Student: The target is the VirK protein from Aquicella, possibly just one domain of it: MKIHSIGLKAAALVTGFISPVCMASQALTSYDQLLQALHQGDDVKAIVYFDKCVLKPLPGIKMLKAESDTGGTSTRINFSIFSHYKVKTDAGQERYVIATSNTILTEHAALGLVHAYGRLRVYEDNSAEFHAAYYDAKTYALKGGANYLCRISSGADDGAVVLKE

The starting design is an 81-residue minibinder: MTDKELEEFYDYVKEQVIKVYGEDNGTKYIEKDAKDDEEALKALGMNKLPRFIKDKGLDEEDIDEISDEFVELAKKKAEEQ

Predicted complex (target, then binder):
Amino acid sequence: MKIHSIGLKAAALVTGFISPVCMASQALTSYDQLLQALHQGDDVKAIVYFDKCVLKPLPGIKMLKAESDTGGTSTRINFSIFSHYKVKTDAGQERYVIATSNTILTEHAALGLVHAYGRLRVYEDNSAEFHAAYYDAKTYALKGGANYLCRISSGADDGAVVLKE
Amino acid sequence: MTDKELEEFYDYVKEQVIKVYGEDNGTKYIEKDAKDDEEALKALGMNKLPRFIKDKGLDEEDIDEISDEFVELAKKKAEEQ
């Protein structure tokens, strides 16, 4: 015997429609979601919170205090231009990576005018690497930088690499 | 920072490294790979200490000095392995 509760369904449908109809910006929480979004032509941006990464010196480059004292600091980098390719690990295994980079002429507090290079790499295992390098504005000599080993955020503002479309 | 708090900070740093690298690789990094690289250990201390202080509600202001103590503790921990 069917229960005639059409009025209750109308209230439930209104609630359901509100949720599915909202086309809000979405957090991406994985390499796979990132790749899918980029292949669909979506604009994706990343915010990197450096104090949630493992900071590593660049070989042969003295690490500046600004690169090591990064409590509460962040940067934004967009996947406006990206590459998707394979790399080999030291063990010879091939891994896919999604990468984006940019360079801007800017002023560094300790180094003066520099070309600031930033590169974000996102790996299949949801690990990520942010590479920062500062080049002298006149000579392009490498003057500073660091590597930051990070992970993709779970979708809350608690992860090092927050991906949004 | 007390000796107990510094031990807790070391455990926090190790946990943060493990979150990024995974258990085996993270343990290897902090206990073996980084032990002979004082600049890397100092950078790790400087990078992690501000959040630890804030989260624990500590009133610590000498991040540079405490990071040097962390370096020495991390080297000692690595030698005990």

How does it sit?

Tutor: Structures and outcomes here are computed rather than measured, with each effect coming from a comparison of predicted interfaces. The binder's first helix lays Val17, Val20 and Tyr21 on a strand surface that includes target Val54 and Leu149. Tyr21 and, from the second helix, Tyr29 meet target Lys56. From the third helix, Asn47 and Lys48 hydrogen-bond to the target's backbone, and Arg51 forms a salt bridge with target Asp51.

Student: What comes of changing binder Lys19 to Glu, Val20 to Leu, Leu44 to Val and Asn47 to Glu?

Tutor: Lys19 grazes target Arg151, Leu44 grazes target Val54, and Val20 rests on target Val54, Leu149 and Cys150. Asn47 lies against target Leu55 and hydrogen-bonds to Phe50, Ser68 and Thr70. This step is predicted to be very harmful. No reliable placement emerges, so I cannot single out a cause.

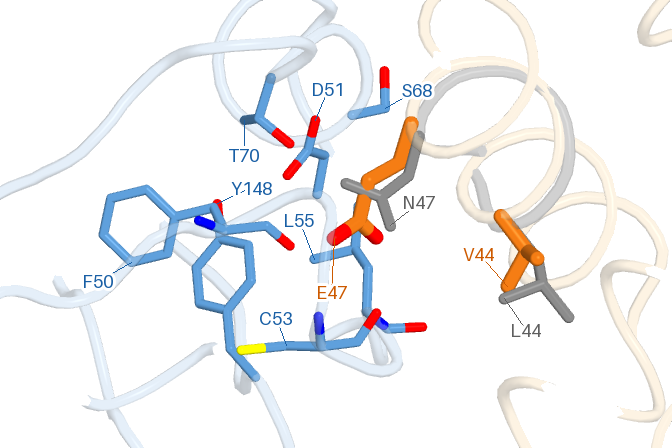
Binder Asn47 to Glu and Leu44 to Val are overlaid on the earlier pose, with old side chains gray, new ones orange, and target residues including Phe50, Leu55 and Thr70 blue. In every panel, a dashed line is a polar contact in that particular model; some don't hold up in repeat predictions, and the text doesn't count them.

Student: What about binder Gln16 to Phe?

Tutor: Gln16, in the first helix, has no lasting contact with the target. Replacing it with Phe is predicted to be severely damaging. The binder's position becomes uncertain; perhaps the ring is too bulky for the rim of the interface.

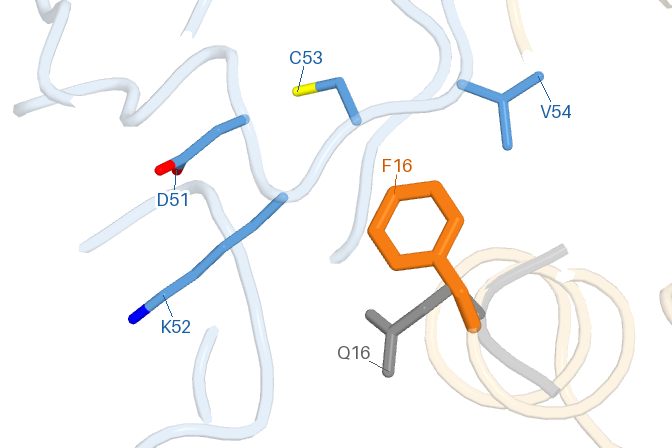
Binder Gln16 to Phe is shown with target Asp51, Lys52, Cys53 and Val54.

Student: And Gln16 to Asp?

Tutor: Swapping that same uninvolved Gln for Asp is predicted to be harmful, though less so. Asp16 brushes target Asp51, Lys52 and Val54, while binder Val20 leaves target Cys150. A negative charge near target Asp51 may be unwelcome.

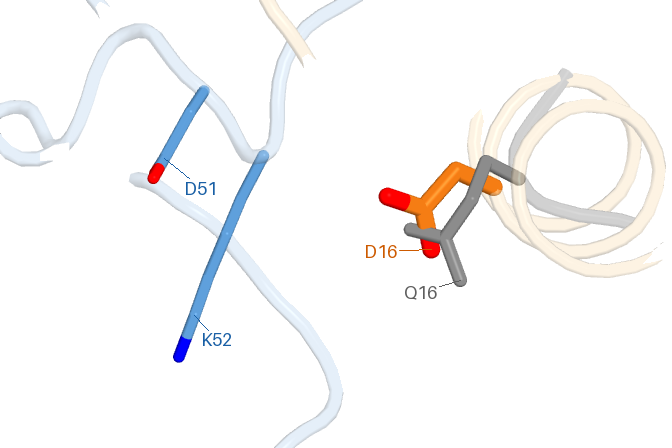
Binder Gln16 to Asp appears beside target Asp51 and Lys52.

Student: How does binder Tyr29 to Ile fare?

Tutor: The Tyr leans on target Lys56, and the change is predicted to be highly damaging. Ile hardly reaches that lysine, which also loses its hydrogen bond to binder Tyr21, although it gains a salt bridge with binder Asp33. The shorter, branched side chain probably cannot replace the ring's broad surface.

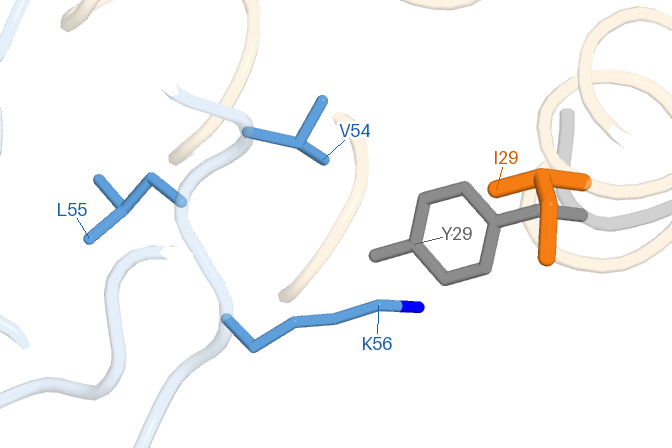
Binder Tyr29 to Ile is drawn with target Val54, Leu55 and Lys56.

Student: What does binder Ala40 to Ser do?

Tutor: Ala40, in the third helix, just reaches target Pro57. The step is predicted to be strongly harmful. Ser skims target Leu55, Lys56 and Pro57, and binder Tyr21 again loses its hydrogen bond. These small shifts do not readily explain so large an effect.

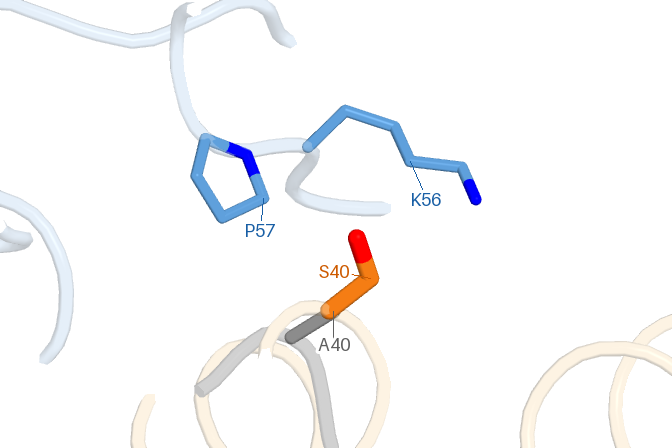
Binder Ala40 to Ser is shown near target Lys56 and Pro57.

Student: Suppose Ala40 to Ser comes with binder Asn47 to Gln?

Tutor: In the template, still the starting design, Ala40 grazes target Pro57, while Asn47 touches target Leu55 and bonds to Phe50, Ser68 and Thr70. The pair is predicted to be helpful, and this design becomes the template. Gln47 hydrogen-bonds to the backbone of target Phe50, Cys53 and Leu55, keeps the Thr70 bond, and nestles against Leu55 and Thr70. Binder Asp33 and Asp37 gain salt bridges to target Lys56, which Tyr21 and Tyr29 release. Since only Gln47 distinguishes this from the previous step, it accounts for the turnaround, probably because its extra methylene carries the amide to more of the backbone.

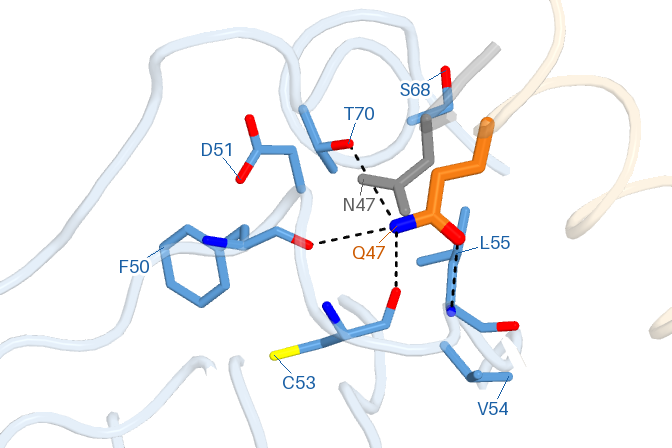
Binder Asn47 to Gln is seen among target Phe50, Cys53, Leu55 and Thr70.

Student: What about binder Asp33 to Leu, Ser40 to Gly, Leu44 to Met and Lys48 to Arg?

Tutor: Asp33 pairs with target Lys56, Ser40 skims target Leu55 through Pro57, Leu44 rests on target Val54, and Lys48 bonds to the backbone of target Asp51 and Cys53. Together the changes are predicted to be very damaging. Met44 and Arg48 preserve their contacts, but Gly40 only grazes target Pro57, and the salt bridges from binder positions 33 and 37 vanish. Lost charge pairing or a helix loosened by glycine could contribute.

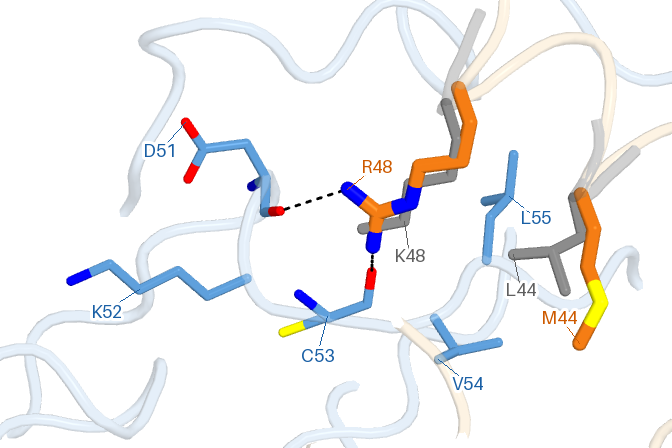
Binder Lys48 to Arg and Leu44 to Met appear with target Asp51, Cys53 and Val54.

Student: And binder Ser40 to Gln?

Tutor: Ser40 has only that light touch on target Leu55 through Pro57. Gln is predicted to be tolerated, with no real difference, so the template keeps Ser. The longer side chain bonds to target Leu55's backbone and lies against Lys56, but binder Asp33 loses its salt bridge and Val20 its backbone bond to target Arg151. Gains and losses seem to cancel.

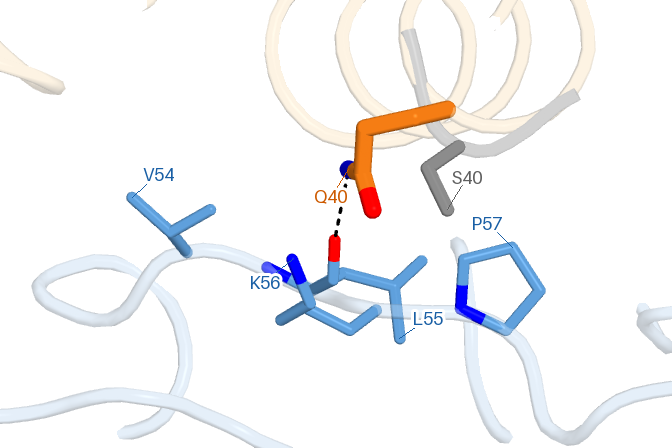
Binder Ser40 to Gln is drawn beside target Leu55, Lys56 and Pro57.

Student: What happens with binder Gln47 to Val?

Tutor: Gln47 holds the hydrogen-bond network with target Phe50, Cys53, Leu55 and Thr70. Val is predicted to be severely harmful. No dependable arrangement remains, plausibly because a short, nonpolar side chain cannot supply those bonds.

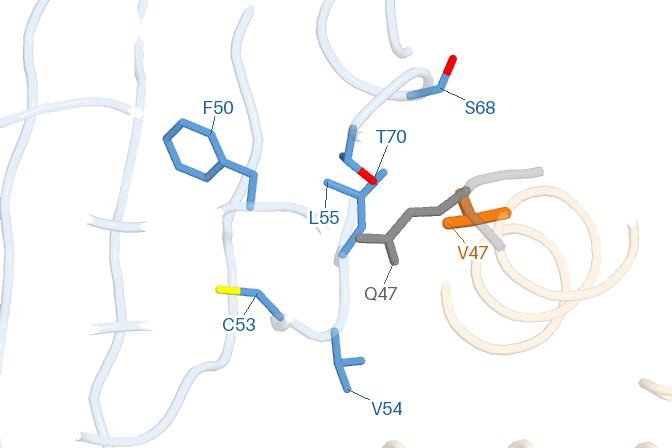
Binder Gln47 to Val is shown with target Phe50, Cys53, Leu55 and Thr70.

Student: How about binder Tyr21 to Phe?

Tutor: In this template Tyr21 sits against target Leu149. The change is predicted to be advantageous and is carried forward. Phe covers target Val54 as well as Leu149, and binder Ala43 settles onto target Leu55, although binder Tyr29 leaves Val54 and Asp33 loses its salt bridge. With the hydroxyl no longer bonding to target Lys56, a plain ring probably suits this greasy patch better.

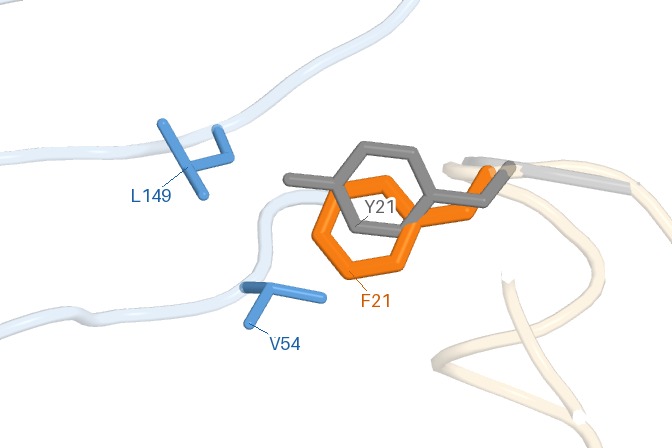
Binder Tyr21 to Phe appears with target Val54 and Leu149.

Student: And Phe21 to Gly?

Tutor: That removes the ring spanning target Val54 and Leu149, and it is predicted to be harmful. Gly makes no lasting contact. Binder Val20 and Tyr29 pick up target Leu149, apparently without making up for the ring.

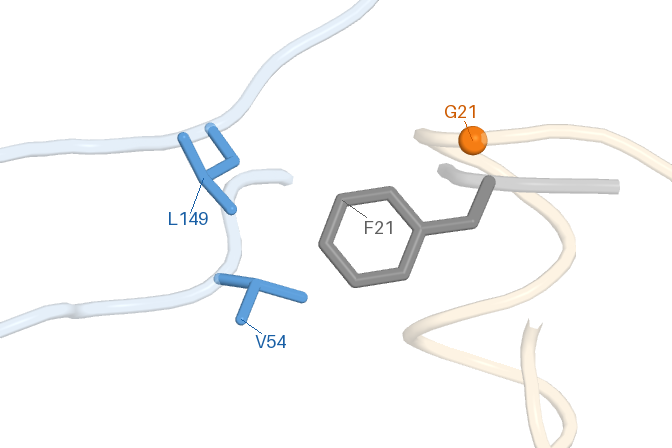
Binder Phe21 to Gly is drawn with target Val54 and Leu149.

Student: What of binder Gln47 to Ala with Lys48 to His?

Tutor: Both bond to the target's backbone, Gln47 at Phe50, Cys53 and Leu55, and Lys48 at Asp51 and Cys53. Replacing them is predicted to be highly damaging. The complex has no trustworthy pose, likely for want of those bonds, though each change's share is unknown.

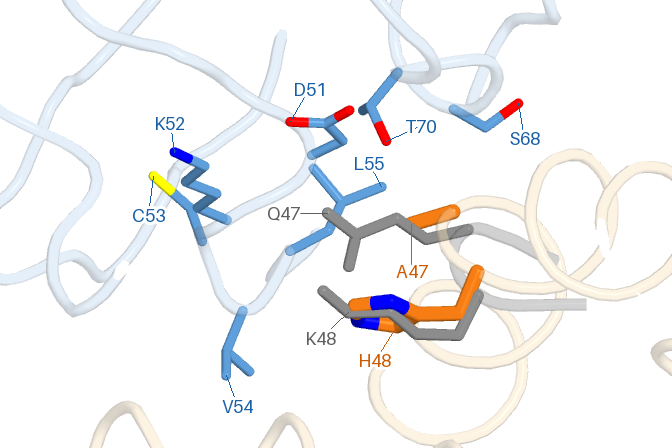
Binder Gln47 to Ala and Lys48 to His are shown near target Asp51, Cys53, Leu55 and Thr70.

Student: What does binder Gln81 to Asn do?

Tutor: Gln81 ends the chain and has no regular partner on the target. The swap is predicted to be harmless, leaving things about level, and the template stays. Asn finds no partner either, which presumably explains it.

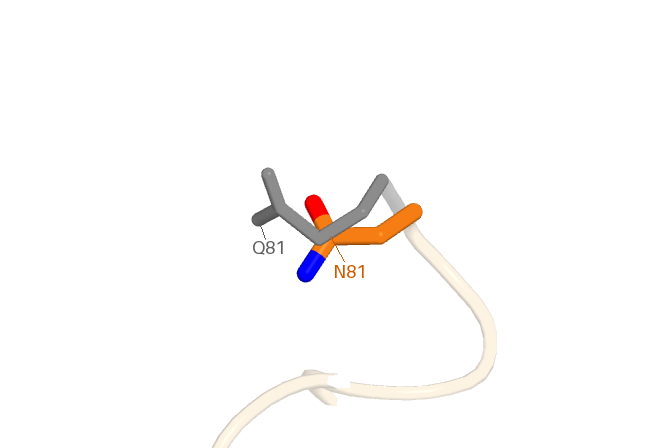
Binder Gln81 to Asn is shown with no target residue close enough to draw.

Student: And binder Thr27 to Ile, Ile30 to Leu, Glu65 to Lys and Glu79 to Ala?

Tutor: The first two lie in the second helix and the others in the fourth, none in steady contact with the target. This combination is predicted to be helpful, and all four enter the template. The new residues also stay off the target, but binder Tyr29 now lies on target Val54 and Leu149, and Asp33 regains target Lys56. The second helix may sit differently, though no single change can be credited.

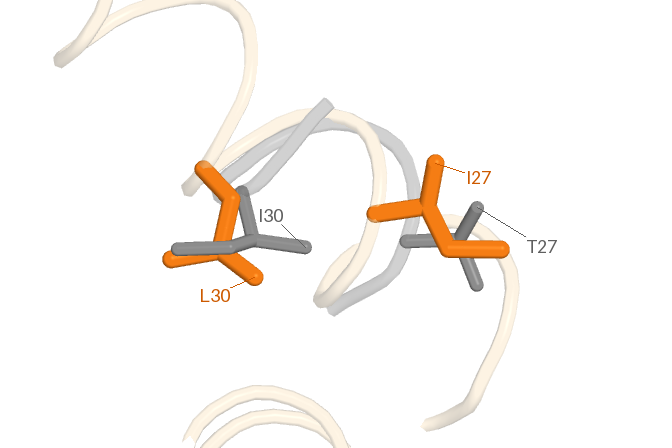
Binder Thr27 to Ile and Ile30 to Leu appear with no target residue within drawing range.

Student: What about binder Tyr29 to Trp with Leu44 to Lys?

Tutor: Both rest on target Val54, and Tyr29 also on target Leu149. The step is predicted to be very harmful. Trp lies against target Lys56 and Leu149, while Lys44 keeps target Val54 and bonds to Leu55's backbone. Target Lys56, however, loses its links to binder Asp33, Asp37 and Ser40. The larger ring or the added positive charge may displace it.

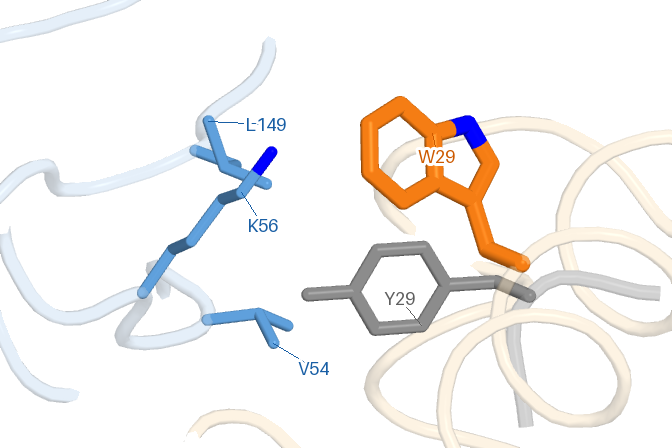
Binder Tyr29 to Trp is seen with target Val54, Lys56 and Leu149.

Student: Which design comes out best overall?

Tutor: The template carrying Phe21, Ile27, Leu30, Ser40, Gln47, Lys65 and Ala79. Together these changes are predicted to be highly advantageous over the start, and the interface is modelled with confidence. Its sequence is: MTDKELEEFYDYVKEQVIKVFGEDNGIKYLEKDAKDDEESLKALGMQKLPRFIKDKGLDEEDIDKISDEFVELAKKKAAEQ

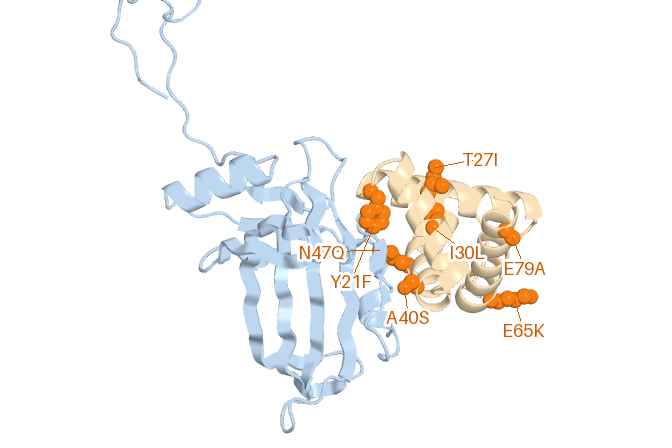
The whole final complex shows the target in pale blue and the binder in pale orange, with side chains that differ from the start as orange spheres.

Student: So what does this target want from a binder?

Tutor: The predictions favor long polar side chains that reach its backbone from Phe50 to Leu55, above all binder Gln47, with Lys48 alongside and Arg51 pairing with target Asp51. They favor hydrophobic cover around target Val54 and Leu149 from binder Val20, Phe21, Tyr29 and Leu44, with Ala43 on target Leu55 and Pro57. Around target Lys56 they favor acidic and polar partners: binder Asp33, Asp37 and, provided Gln47 is present, Ser or Gln at position 40.

They disfavor a short nonpolar residue at binder position 47, losing the ring at 21 or 29, and Phe or Asp at 16. Combinations that strip target Lys56 of its acidic partners also fare poorly in the predictions, even when they add contacts elsewhere.